Client: A phenylalanine in a target loop, its ring lying against the binder's helices, is the landmark of this site. The target is an S-protein homolog from Asteroideae: MGKLLSLLVITLNLFYTNGLVANKDVTPLCFMSSYIIHIKSNVNNLMLHCQSKDDDLGPVTRNAGEEFDIRFCINVWRTTLFYCHFNWQSKHQMFDVFALKKKKVPEYCYARSFGKLDCYWWVKDDGFYVPLSNEHTPNNWVKRYDWE

The starting design is a 93-residue minibinder: MKFELTPEEEAVLARFLRLARELAERLPDPERRDFVLDLIDDFDGDVILAYDIFGILMYFQVEDPPEGAEEAIREFMRVYARIAREWERKFEQ

Structure prediction before any mutation:
């Protein structure tokens, strides 16, 4: 028994001795990759309500320039999914802000440091945008959904 | 994932996934074993998937790692660290 938890022990020691501990980020400790979903608003009085199978994050309101962040570890079965309802003026929309498609990391997610990724959505008056690349310039966004 | 690996780095990943397969085959629960083996079989160079496969094996508490496991893990950590630093540099500029 005790002499062979060593896969975990080996890995923890290697993280520590090689300086791979994330010392500047406040991401949760995970066995798996961890994510921050950044939902940035370009409109005032945006209401969003995000949830997963296990977590209901409750309704929140954001104004232009503000952001709502969802921080999580993917589950061991890699089935973690977050979806959000959006309401603004008389418009609405609902979609998955995070899901592993064909067991791959979504194209709107980018590695920030060891095992940690950032995923980006930008909510504008004409729809919902994701980045085309890891650069955050204004011209590097593409509309993925319209308002309904 | 969205970055290129050198041939040396691809070899490191290949060695790491061979370790992951050996560890998965030691899992007593066939459902867990098959799940991990399927992820390994689906691997097509996505470093994040490789990272998660190893995390799954740690969570399933695989014991008695083979000789060379520490070195394979260390080599993989170096590859991942290089990639993460490249992404971090781009965002800071």
């Amino acid at each position: 028994m005790g002499k062979l938890l060593s896969l975990l022990v080996i890995t923890l020691n290697l993280f520590y001795t090689n300086g791979l501990v994330a010392n500047k980020d406040v991401t949760p400790l995970c066995f798996m990759s961890s994510y921050i979903i950044h939902i940035k608003s370009n409109v005032n009085n945006l209401m969003l309500h995000c949830q997963s199978k296990d977590d209901d994050l409750g309704p929140v309101t954001r104004n232009a320039g503000e952001e709502f962040d969802i921080r999580f570890c993917i589950n061991v079965w890699r089935t973690t999914l977050f979806y959000c309802h959006f309401n603004w003026q008389s418009k609405h929309q609902m979609f998955d802000v995070f899901a592993l498609k064909k067991k791959k990391v979504p194209e709107y997610c980018y590695a920030r440091s060891f095992g940690k990724l950032d995923c980006y959505w930008w909510v504008k008056d004409d729809g919902f945008y994701v980045p085309l690349s890891n650069e955050h310039t204004p011209n590097n966004w593409v509309k993925r959904y319209d308002w309904e | 994932m969205k970055f290129e690996l050198t041939p040396e780095e691809e070899a490191v990943l290949a060695r790491f996934l061979r370790l992951a397969r050996e560890l998965a085959e030691r899992l007593p629960d066939p459902e867990r074993r098959d799940f991990v083996l399927d992820l390994i079989d689906d691997f097509d160079g996505d470093v994040i998937l490789a990272y998660d496969i190893f995390g799954i094996l740690m969570y399933f508490q695989v014991e008695d790692p083979p000789e060379g496991a520490e070195e394979a893990i260390r080599e993989f950590m170096r590859v991942y660290a290089r990639i993460a630093r490249e992404w971090e540099r781009k965002f800071e500029q």

Consultant: That is target F114, met by binder helices 3 and 4. Helix 3 also covers target F31 to S33, while binder aspartates pair with target R78, K103 and K104. All structures and outcomes here are computed, so take them as plausible estimates rather than measurements.

Client: The first round combines F35W, A81Q and A84Q in the binder. What happens?

Consultant: Predicted affinity falls sharply. Originally F35 rests on target W77, A84 meets target S113, and A81 grazes target F114. The variant has no reliable placement. Larger side chains may crowd the interface, but no single substitution can be blamed.

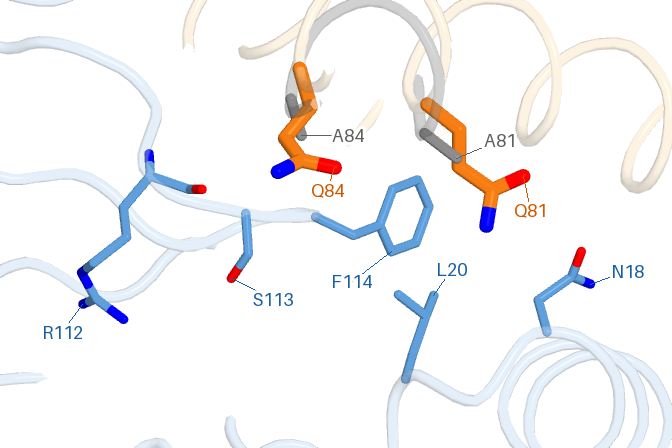
A84Q and A81Q near target N18, L20, R112, S113 and F114, with old side chains gray, new ones orange and target residues blue. In every panel, a dashed line is a polar contact in that particular model; the text follows the consensus of the predictions, so the two can differ.

Client: How about M1S, Y51V and D52I?

Consultant: They rank far worse, with no dependable pose. In the baseline, M1 touches target Y110, and Y51 spans target M32, S33, F114 and G115. D52 hydrogen-bonds to target S33 and forms a salt bridge with target R78. Losing both ring and charge plausibly unseats helix 3.

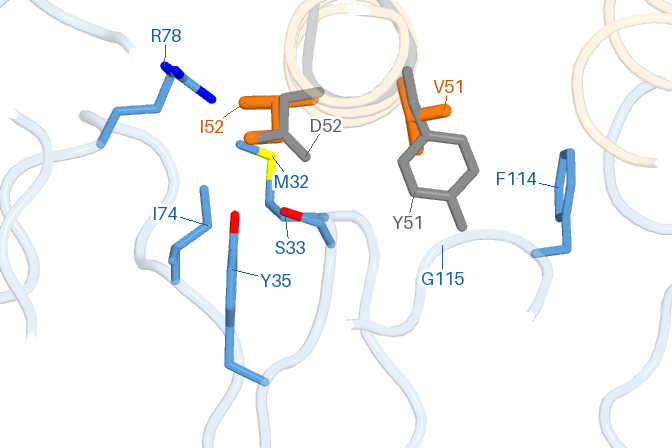
Y51V and D52I, overlaid on the earlier pose, near target M32, S33, R78 and F114.

Client: And K2Y with Y51E?

Consultant: That pair is expected to hurt. Binder position 2 makes no lasting contact either way. Glutamate at 51 keeps only target F114, suggesting that it cannot fill the space the tyrosine covers.

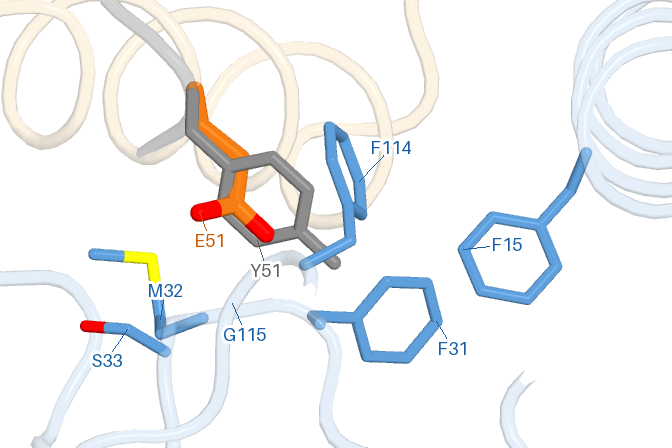
Y51E beside target M32, S33, F114 and G115.

Client: What do V47P, I48V and F91L do?

Consultant: Predicted affinity rises, and this becomes the baseline. In helix 3, position 47 still lacks a steady contact, while the smaller V48 retains target V105 and L117. L91 keeps target N134 but releases target Y110 and H136. Binder V62 also gains a backbone hydrogen bond to target L7. Which substitution helps is unresolved.

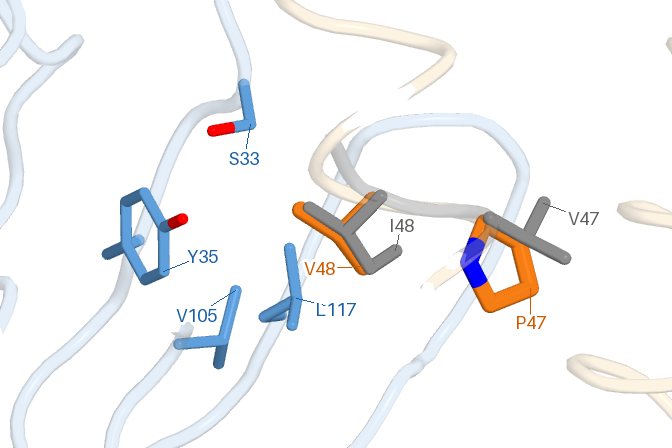
I48V and V47P with target S33, Y35, V105 and L117.

Client: What comes of M1Q and L91T?

Consultant: The ranking is about level, so the baseline stays. Q1 loses methionine's contacts with target Y110 and A111, and T91 only brushes target N134. These contacts near the binder's ends appear to contribute little.

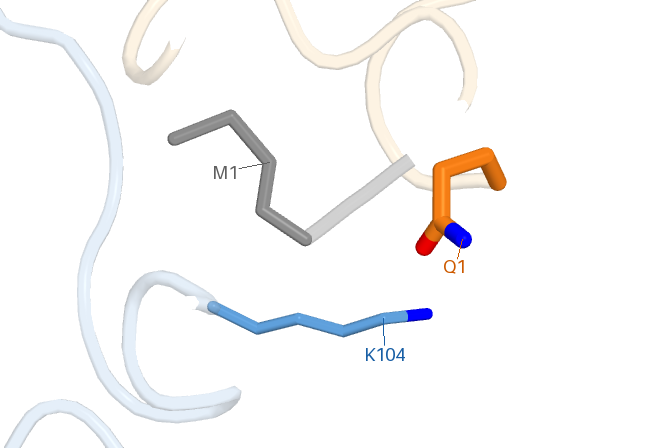
M1Q near target K104, with the old binder overlaid on the new pose.

Client: How do V48L and E88Y fare?

Consultant: They are far inferior by the score, and the binder cannot be placed with confidence. V48 sits against target V105 and L117, while E88 skims target R112. Leucine's different branching may fit poorly where isoleucine and valine are accommodated, or the tyrosine may intrude.

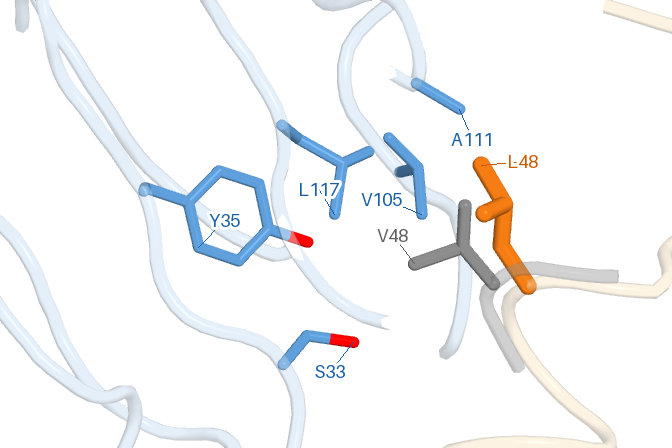
V48L among target Y35, V105, A111 and L117.

Client: What about L39D with Y59F?

Consultant: Predicted affinity falls. D39 replaces leucine's packing against target R78 and K103 with salt bridges, but binder D52 and D42 lose their own bridges to those residues. The added charge seems to compete for partners already taken. F59 keeps tyrosine's contacts with target F31 and V76.

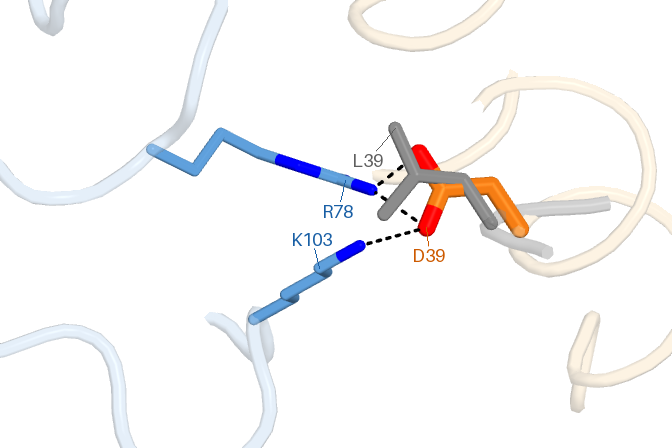
L39D with target R78 and K103.

Client: And D64L with Y80F?

Consultant: Predicted affinity hardly moves, and neither is kept. L64 preserves a backbone hydrogen bond to target L5 while trading target L4 for L7 and I10. F80 stays against target F114 but, lacking a hydroxyl, loses the hydrogen bond to target G115. Gains and losses may cancel.

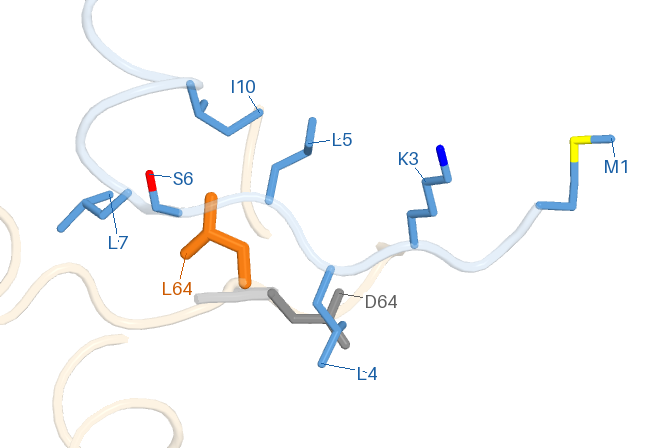
D64L beside target L4, L5, L7 and I10.

Client: This round has L23A, Y51D and E70R. Where does it land?

Consultant: It ranks worse. A23 loses target L7, and R70 loses target I10 and L14. D51 holds only target F114, as glutamate did. That again suggests an acid is a poor replacement for the ring, though the other substitutions may contribute.

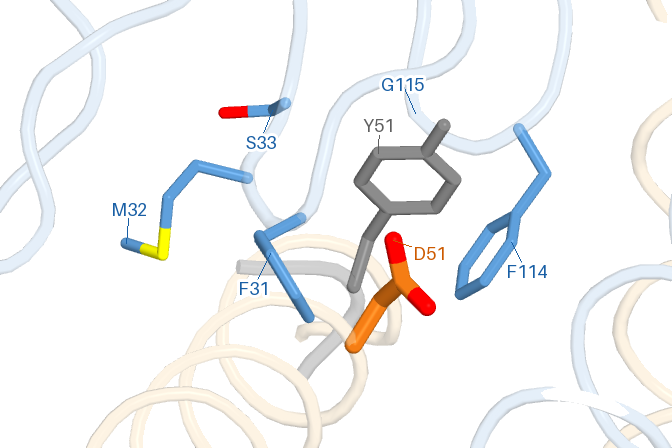
Y51D near target M32, S33, F114 and G115.

Client: What follows from Y59T, E70F and L91R?

Consultant: They are expected to hurt. The short T59 no longer reaches target F31 and V76, F70 keeps target I10 without L14, and R91 moves from target N134 to R112. The binder shifts, and its F60 leaves target W77. Losing the ring at 59 is one plausible cause.

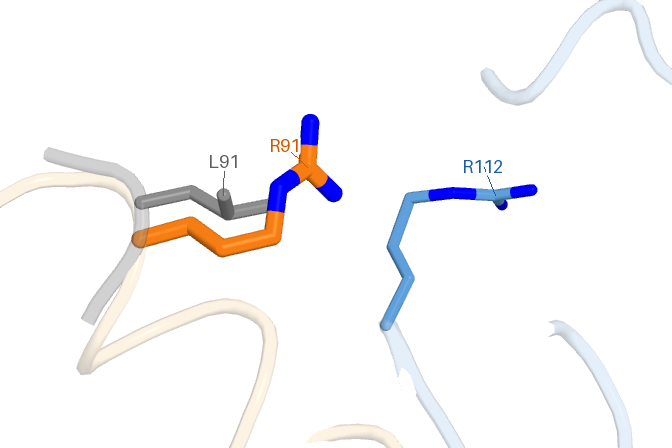
L91R near target R112, with the old binder overlaid on the new pose.

Client: How about F76L and I83V?

Consultant: The pair is superior by the score and joins the baseline. L76 gives up phenylalanine's contact with target F114, and position 83 has no steady partner before or after. The binder resettles, bringing A84 and W87 against target F114, while E88 hydrogen-bonds to that residue's backbone. Less bulk on helix 4 may permit this fit.

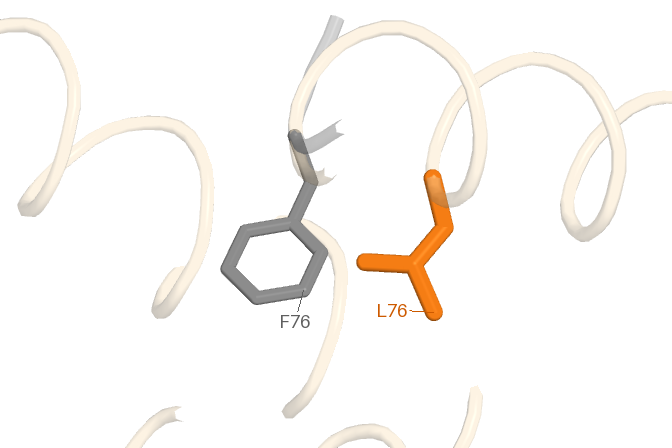
F76L, with the old binder overlaid on the new pose and no target residue near enough to draw.

Client: What does D52V do alone?

Consultant: Predicted affinity falls steeply, and no credible pose remains. Valine can reproduce neither aspartate's hydrogen bonds to the side chain and backbone of target S33 nor its salt bridge to target R78. Here the loss traces to one position.

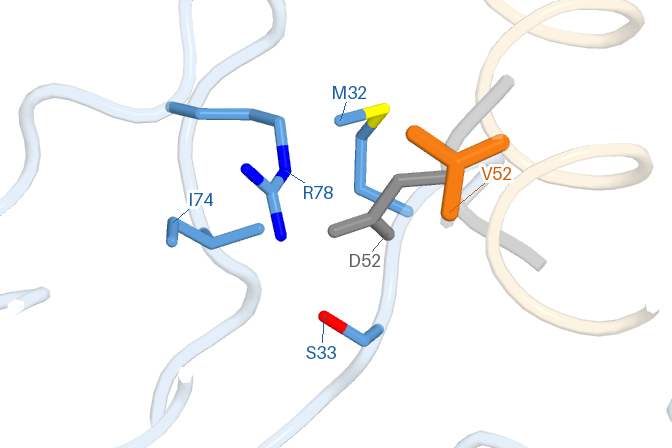
D52V, overlaid on the earlier pose, with target M32, S33, I74 and R78.

Client: And D52N together with M58N and V62I?

Consultant: That ranks far worse, with the placement uncertain. Asparagine can hydrogen-bond but lacks the charge to pair with target R78, which may explain it. However, M58 against target F31 and V62 against target L8 change too, so charge is not isolated.

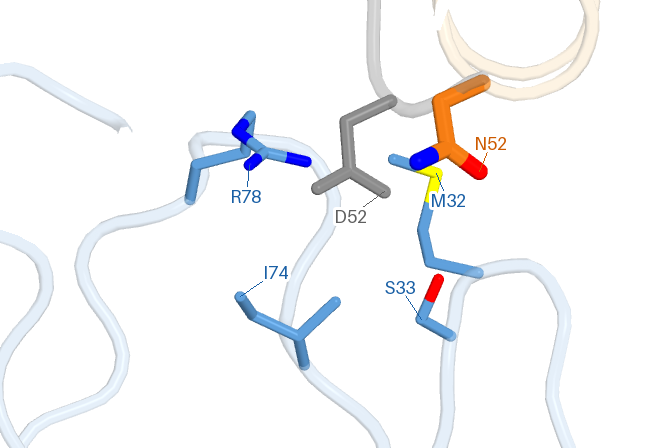
D52N with target M32, S33, I74 and R78.

Client: What about I73V?

Consultant: It is expected to help, and it is carried forward. Trimming this helix 4 side chain removes its contact with target L7, and the pose moves. The contacts do not explain the gain.

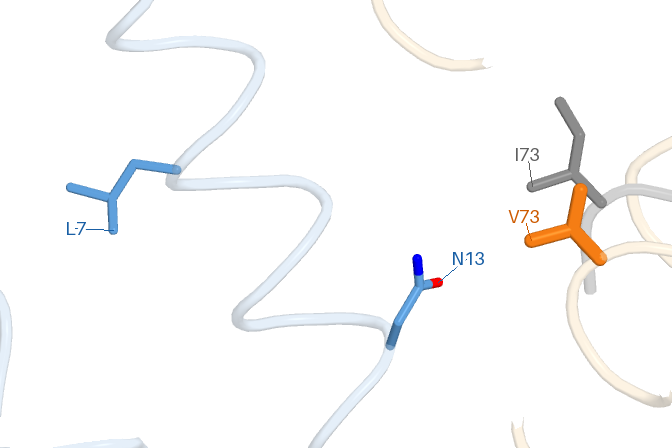
I73V near target L7 and N13.

Client: How do M58A and P65Q compare?

Consultant: Predicted affinity drops a long way. Position 58 exchanges target F31 for I10, and Q65 grazes target G2 and L5, where proline had no stable partner. The binder shifts and its L91 leaves target F114. Methionine's reach may matter, as may proline's stiffening of the loop.

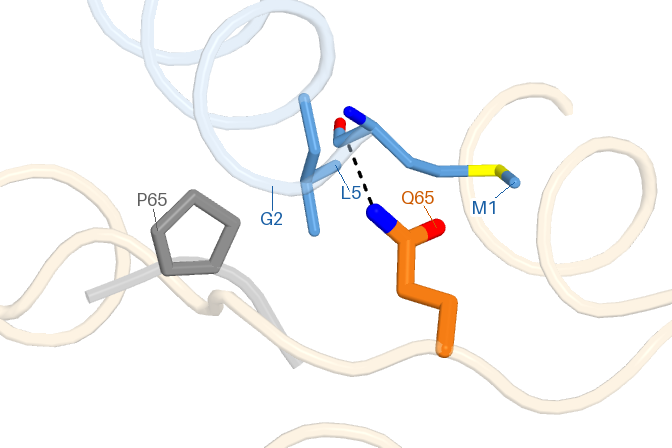
P65Q near target M1, G2 and L5, with the old binder overlaid on the new pose.

Client: And Y59F with R78Q, at the binder's own arginine?

Consultant: They rank about the same, leaving the baseline in place. F59 still lies against target F31 and V76, and binder position 78 has no steady contact in either form. The hydroxyl looks dispensable, which points toward L39D in the earlier round containing Y59F.

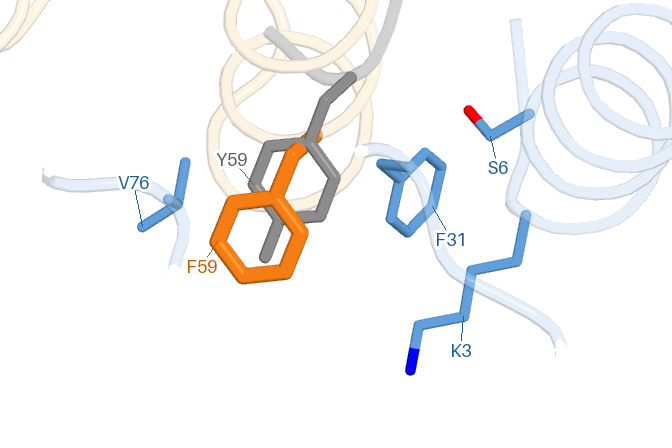
Y59F with target K3, S6, F31 and V76.

Client: Which design is best overall?

Consultant: The one carrying V47P, I48V, I73V, F76L, I83V and F91L, whose predicted affinity is far above the start's: MKFELTPEEEAVLARFLRLARELAERLPDPERRDFVLDLIDDFDGDPVLAYDIFGILMYFQVEDPPEGAEEAVRELMRVYARVAREWERKLEQ

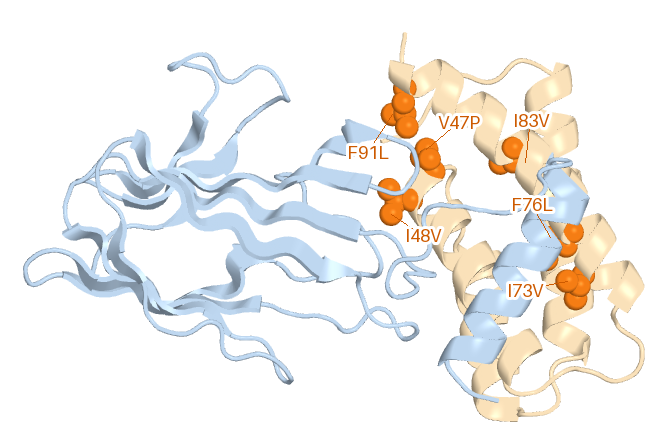
The final complex, with the target pale blue, the binder pale orange and side chains that differ from the start as orange spheres.

Client: So what does this target want from a binder?

Consultant: Most clearly, the predictions favor aspartate at binder position 52, facing target S33 and R78. With less certainty, since the substitutions come in groups, they favor tyrosine at 51 between target M32 and F114, methionine at 58 on target F31, an aromatic ring at 59 against target F31 and V76, and valine at 48 on target V105 and L117.

The preferred model surrounds target F114 with binder P47, Y80, A84, W87 and L91, while E88 bonds to its backbone and modest aliphatic side chains occupy 73, 76 and 83. Binder D42 and D44 pair with target K103 and K104. Avoid removing the aspartate at 52, putting acids at 39 or 51, or shortening 58 and 59, and be wary of adding bulk at 35, 81 and 84 together.